# Side-chain substitutions in a minibinder against a response regulator

The target was a response regulator from Alphaproteobacteria, or possibly one domain of it.

Target sequence: MRVLIVEDEIMVAMLVEDLLTDLGCDVTGPAVSAETAVEAARSELVDFALLDVNLDGGTSFAAADVLRERGVPFAFVTGYGDQGVRPDLRDAPILSKPVDPRQLARTIAAAR

Starting binder sequence: MSKEALEFLADMYYRLRRILIKVLKKYGNTEEETLEILKFFKESVEKLMKKLVKAGGFNKEEAEVAKNIIFEMLEEVVKDYLKKLNN

Predicted complex (target, then binder):
């Protein structure tokens, strides 16, 4: 499974990549800004995306819109539940920070 | 420290150790580069601990203990790496 990471904190991105690699995923990214997230969402050949809500220069919501148009499933990562997620995107899985390895594993398994 | 916090710290500790070793092998070709990598990891861990306190994952005391444990590990990994680099 090819997974795009959208995360502006490089240490968090490295921790998440390490966890996804343990789950047998191939990781692309991280895309670290709102603009590069949209570019990656548009151009990368991925099966799933993990999107931090808040990025440098905005949010990941525009990237989520592109992924939805492409039919690529995604999940959000947030510090405060679903309240920071745009209401029409709240049907996507929402994972709490810090990312729980068990929760991420379940999310990935469900996307396969 | 709660059982859940200890399990989270243990997972993070070993992942950071594994990541640091990988980054050192790829980018730590000189002592200067290796020490810059250590500095980057320490700064990043400090930011991460502040975020975890704000999010409610750790209280301030737990975050300080976790930070010190992780910093000691990062320093030991770099110390061992520098010995190999200079030999």
């Amino acid at each position: 499974m090819r997974v795009l990471i959208v995360e502006d904190e490089i240490m968090v991105a490295m921790l998440v990549e390490d966890l996804l690699t343990d789950l047998g995923c191939d990781v692309t990214g991280p895309a670290v800004s709102a603009e590069t997230a949209v570019e990656a969402a548009r151009s990368e050949l991925v099966d799933f995306a993990l999107l931090d809500v808040n990025l440098d220069g905005g949010t990941s919501f525009a990237a989520a819109d592109v992924l939805r148009e492409r039919g690529v499933p995604f999940a959000f990562v947030t510090g405060y539940g679903d309240q920071g997620v745009r209401p029409d995107l709240r049907d996507a899985p929402i994972l709490s920070k810090p990312v729980d390895p068990r929760q991420l594993a379940r999310t990935i398994a469900a996307a396969r | 420290m709660s059982k859940e916090a200890l399990e989270f710290l243990a997972d993070m500790y070993y992942r950071l150790r594994r990541i640091l070793i990988k980054v050192l092998k790829k980018y730590g070709n000189t002592e200067e580069e290796t020490l810059e990598i250590l500095k980057f990891f320490k700064e990043s861990v400090e930011k991460l601990m502040k975020k975890l306190v704000k999010a409610g994952g750790f209280n301030k005391e737990e975050a300080e203990v976790a930070k010190n444990i992780i910093f000691e590990m990062l320093e030991e990994v770099v110390k061992d790496y520098l010995k190999k680099l200079n030999n």

All structures and binding outcomes described here were computed, and none was measured.

Variant 1. Arg15→Leu + Ile19→Arg produced far weaker predicted binding than the starting design, which remained the baseline. In the binder's first helix, Arg15 had formed salt bridges with target Asp18 and Asp22, while Ile19 lay against target Met14, Leu15 and Asp18. The variant could not be placed reliably. Removing a paired charge and introducing one at a largely nonpolar patch may both have contributed.

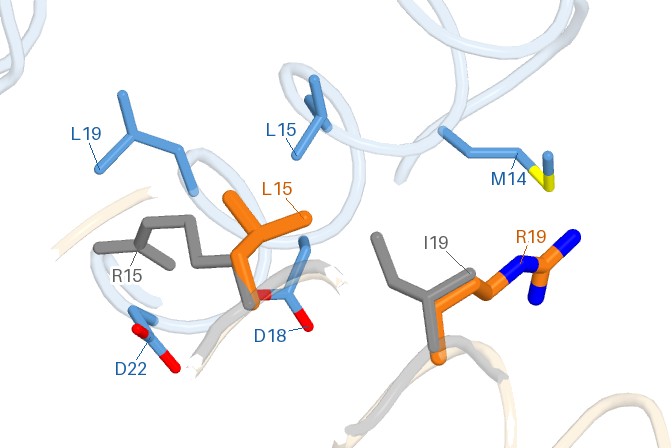
Arg15→Leu + Ile19→Arg laid onto the baseline pose, with old side chains gray, new ones orange, and target Met14, Leu15, Asp18, Leu19 and Asp22 blue. In every panel, a dashed line is a polar contact in that particular model; the text goes by what most predictions agree on, which may be fewer bonds.

Variant 2. The predicted affinity conferred by Phe8→Gln + Ser44→Gly roughly equalled that of the baseline, and neither substitution was kept. Gln8, in the first helix, met target Pro98 as phenylalanine had. In the second helix, Ser44 had rested on target Met11, which glycine only grazed. New contacts, including binder Leu48 with target Leu15, may have compensated.

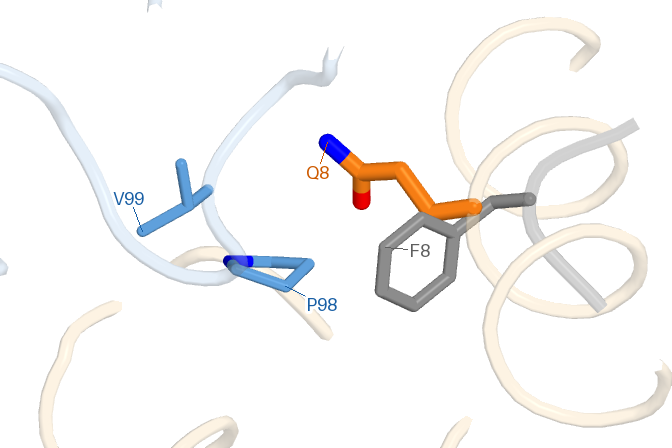
Phe8→Gln beside target Pro98 and Val99.

Variant 3. With Gly57→Val, the design was predicted to bind better and became the baseline. This loop glycine had made no lasting contact, whereas valine reached target Pro98, probably giving the proline ring a useful nonpolar partner. Binder Arg15 also gained packing against target Asp18.

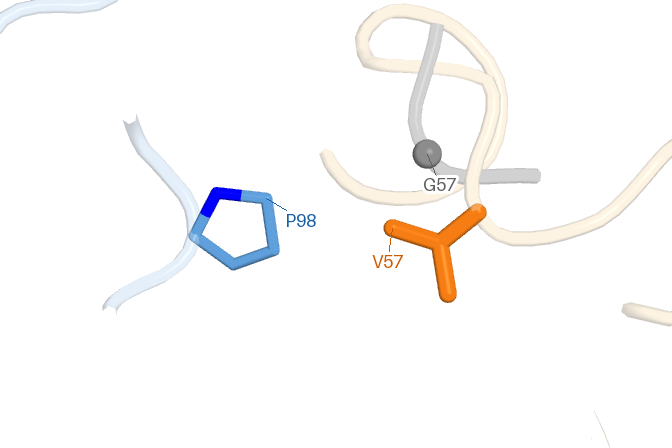
Gly57→Val beside target Pro98.

Variant 4. Arg15→Tyr was a large predicted impairment and was set aside. Arginine had lain along target Asp18 and Leu19 while pairing with both Asp18 and Asp22. No dependable binding geometry emerged with tyrosine, whose neutral ring presumably could not replace those salt bridges.

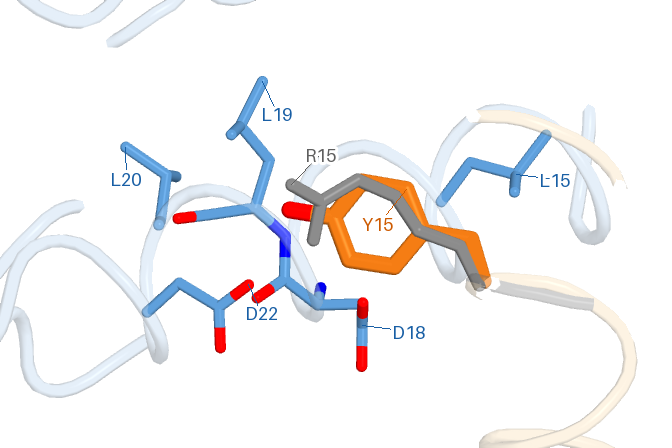
Arg15→Tyr laid onto the baseline pose, near target Leu15, Asp18, Leu19 and Asp22.

Variant 5. For Phe8→Val + Arg15→Asn, the computed binding outlook was strongly negative, and the baseline stood. The model gave no trustworthy complex. Valine offered less surface for target Pro98, and asparagine lacked the reach and charge that had served target Asp18 and Asp22, but the two effects could not be separated.

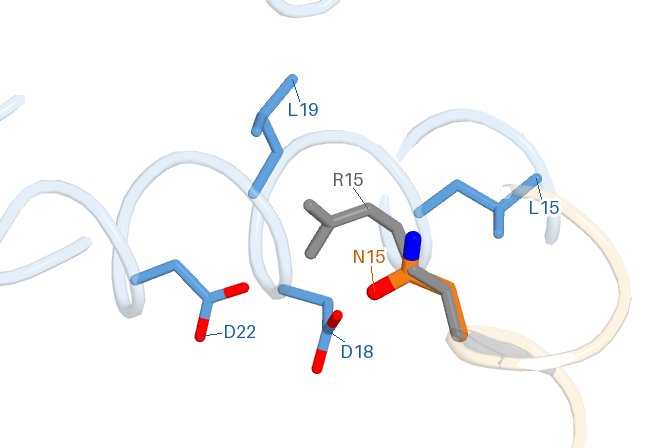
Arg15→Asn laid onto the baseline pose, near target Leu15, Asp18, Leu19 and Asp22.

Variant 6. Leu52→Tyr helped predicted binding and joined Val57 in the baseline. Both leucine and tyrosine at this second-helix position touched target Pro98. Aromatic faces often pair well with proline rings, which may explain the gain. Binder Phe40 also picked up a contact with target Met11.

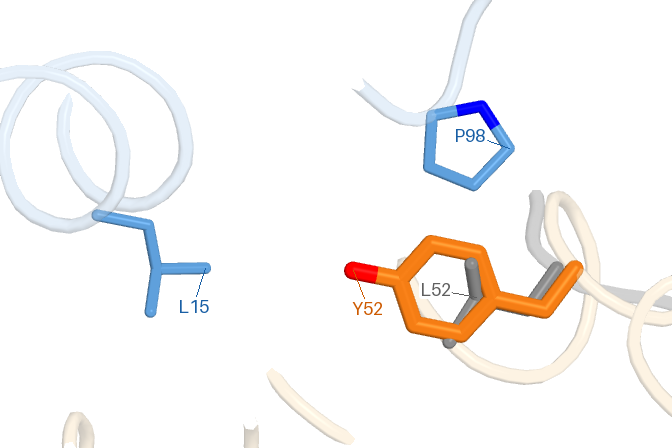
Leu52→Tyr with target Leu15 and Pro98.

Variant 7. What Arg15→Met produced was far weaker modelled binding, and it was discarded. The binder's position on the target became uncertain. Methionine preserved a long, flexible chain without the charge, suggesting that packing alone was insufficient beside target Asp18 and Asp22.

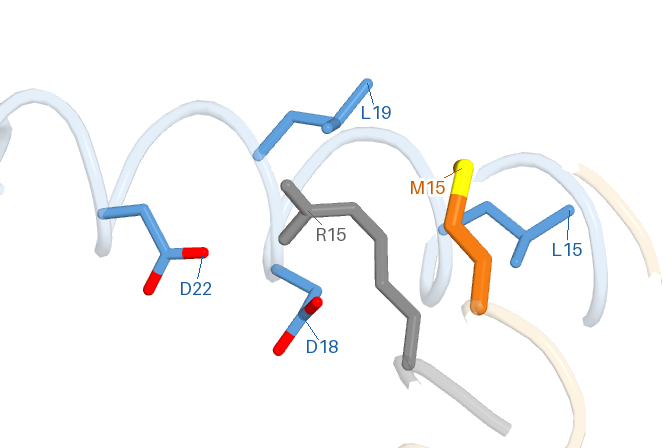
Arg15→Met with target Leu15, Asp18, Leu19 and Asp22.

Variant 8. The affinity expected from Val57→Trp about matched that of the baseline, so valine stayed. The larger loop residue kept the contact with target Pro98 and extended to Asp100. Binder Ala55 gained a contact with that proline while binder Phe8 lost its own, so the added bulk seemed mainly to redistribute the packing.

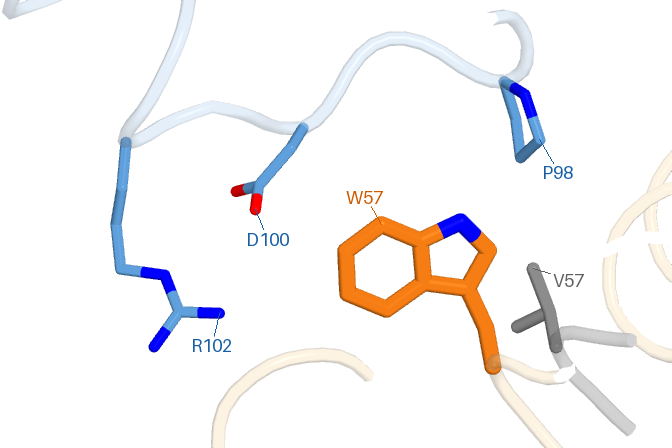
Val57→Trp with target Pro98, Asp100 and Arg102.

Variant 9. The Leu16→Lys variant was predicted to bind far worse and was dropped. Leu16, in the first helix, had nestled against target Leu15. With lysine there was no credible docked arrangement, plausibly because burying a charge against a hydrocarbon side chain is costly.

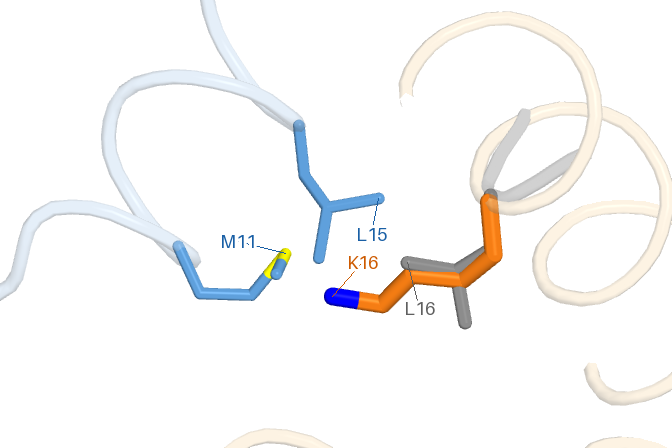
Leu16→Lys laid onto the baseline pose, near target Met11 and Leu15.

Variant 10. Arg18→Lys + Phe41→Tyr amounted to a severe predicted impairment and was not adopted. Lys18, in the first helix, retained the salt bridges to target Asp18 and Asp22, and Tyr41, in the second, still met target Met11. Only the contact between binder Phe40 and that methionine disappeared. The contacts did not explain so large a decline, and neither substitution was tested alone.

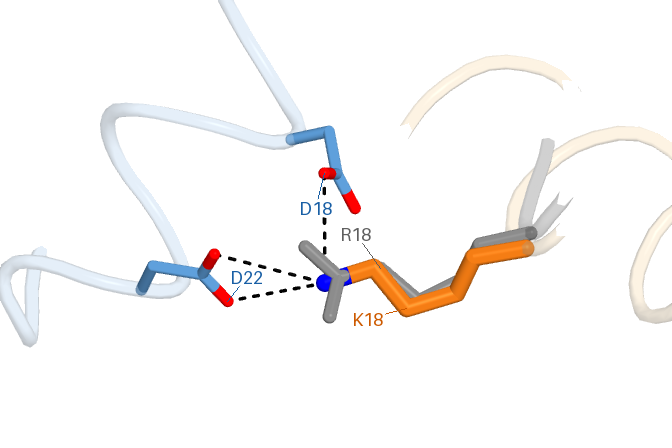
Arg18→Lys with target Asp18 and Asp22.

Variant 11. The modelled outlook for Arg15→Ile + Lys51→Thr was strongly negative, leaving the baseline unchanged. Isoleucine lay against target Leu15, Asp18 and Leu19 but could form no salt bridges. In the second helix, threonine gave up the pairing of Lys51 with target Glu9. New bridges from binder Asp11 to target Arg102 and from binder Lys22 to target Asp18 apparently fell short of compensating.

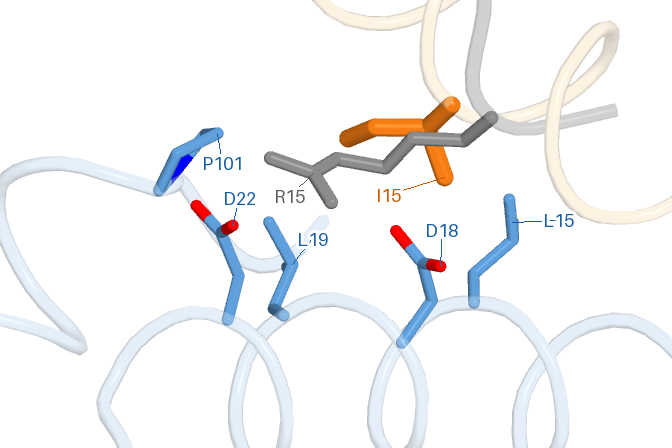
Arg15→Ile with target Leu15, Asp18, Leu19, Asp22 and Pro101.

Variant 12. Arg15→Ile + Lys51→Ala greatly hurt predicted binding and was also rejected. Isoleucine packed as before, alanine made no stable contact, and binder Arg18 lost its bridge to target Asp22. Lost charge pairing was again the likely cause, although the share owed to position 51 remained unknown.

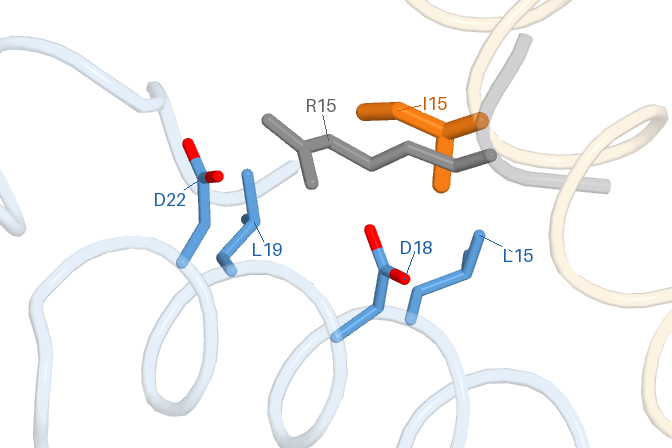
Arg15→Ile with target Leu15, Asp18, Leu19 and Asp22.

Variant 13. Arg15→Lys produced far weaker computed binding, so arginine was retained. Although the charge was conserved, the complex could not be modelled with confidence. Target Asp18 and Asp22 therefore seemed to need more than a nearby cation, perhaps the longer reach of arginine and the multiple hydrogen bonds of its guanidinium group.

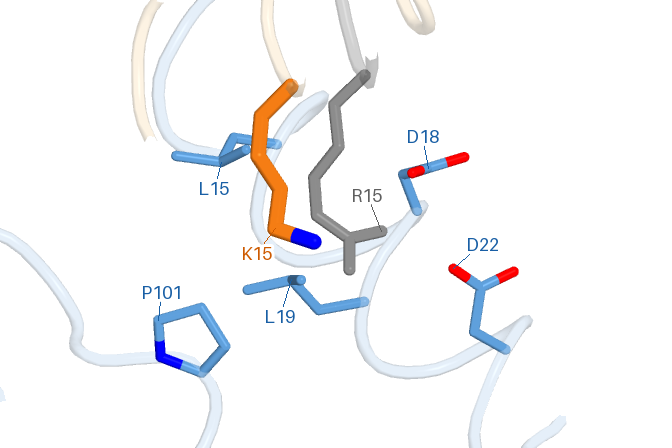
Arg15→Lys with target Leu15, Asp18, Leu19, Asp22 and Pro101.

Variant 14. The predicted affinity conferred by Phe8→Met trailed that of the baseline, which was kept. Methionine did not maintain the contact that phenylalanine had made with target Pro98, and binder Phe40 parted from target Ile10. A rigid ring may have held against the proline better than this flexible chain.

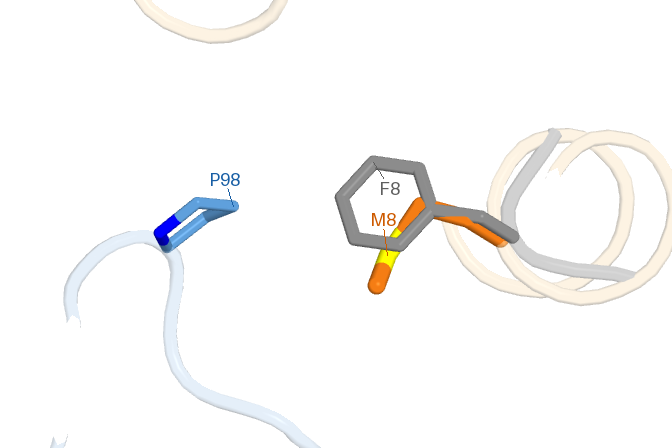
Phe8→Met beside target Pro98.

Variant 15. Arg15→Tyr, now in the baseline containing Tyr52, was again predicted to bind far worse and was not kept. Once more no reliable placement was found. The change near target Pro98 evidently did not relieve the need for arginine opposite the two target aspartates.

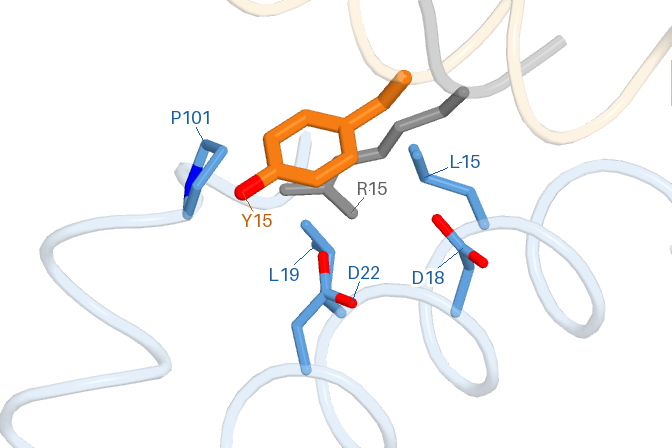
Arg15→Tyr with target Leu15, Asp18, Leu19, Asp22 and Pro101.

Variant 16. Met12→Leu + Tyr14→Met was a predicted improvement, and both entered the baseline. Neither first-helix position had touched the target consistently. Leu12 now settled against target Leu15, as did binder Leu48, while the new Met14 just brushed target Asp22. Fuller nonpolar cover of target Leu15 was a plausible reason, though the credit belonged to the pair.

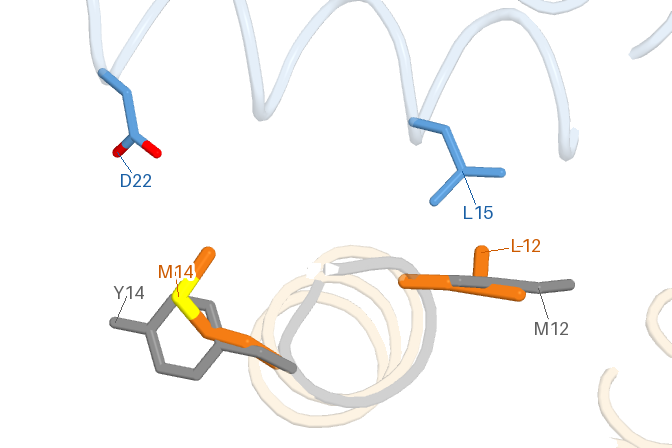
Met12→Leu + Tyr14→Met with target Leu15 and Asp22.

Variant 17. For Ile19→Phe, the predicted binding outlook was strongly negative, and isoleucine stayed. Phenylalanine kept the contact with target Met14 and reached Met11, but left target Leu15 and Asp18. Binder Leu48 also lost touch with target Leu15. The ring was probably the wrong size or shape for a space that suited a branched side chain.

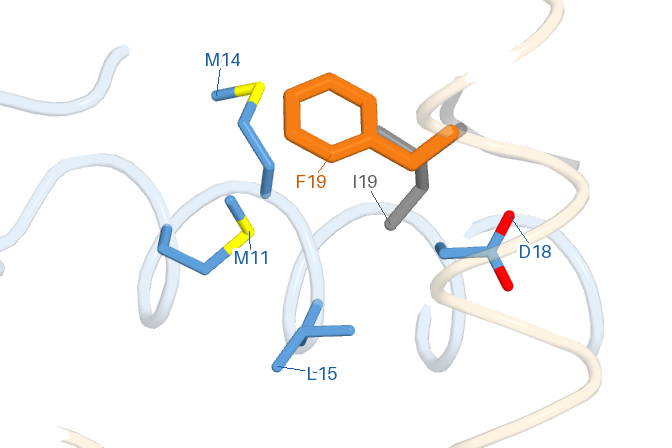
Ile19→Phe with target Met11, Met14, Leu15 and Asp18.

The best design overall was variant 16, carrying Met12→Leu + Tyr14→Met + Leu52→Tyr + Gly57→Val. It was predicted to bind far better than the starting design, and its interface was modelled with confidence.

Final binder sequence: MSKEALEFLADLYMRLRRILIKVLKKYGNTEEETLEILKFFKESVEKLMKKYVKAGVFNKEEAEVAKNIIFEMLEEVVKDYLKKLNN

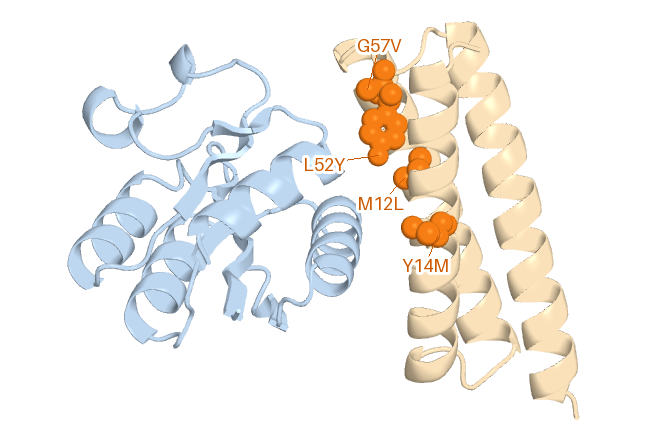
The whole final complex, with the target pale blue, the binder pale orange and the side chains that differ from the start as orange spheres.

At the acidic patch formed by target Asp18 and Asp22, the predictions favored arginine at binder position 15. Every variant that replaced it fared far worse, even with lysine. Binder Arg18 shared those aspartates and Lys51 paired with target Glu9, although neither was varied alone.

Along target Met11, Met14 and Leu15, the predictions favored mostly nonpolar partners. Binder Leu12, Leu16, Ile19 and Leu48 gathered around target Leu15, while binder Phe40, Phe41 and the small Ser44 met target Met11. Around target Pro98, they favored aromatic rings at binder positions 8 and 52 and a nonpolar side chain at 57, where valine served about as well as tryptophan.

The changes to avoid, by the same predictions, were replacing binder Arg15, putting lysine at 16, enlarging Ile19 to phenylalanine, exchanging Phe8 for methionine, and combining Lys18 with Tyr41.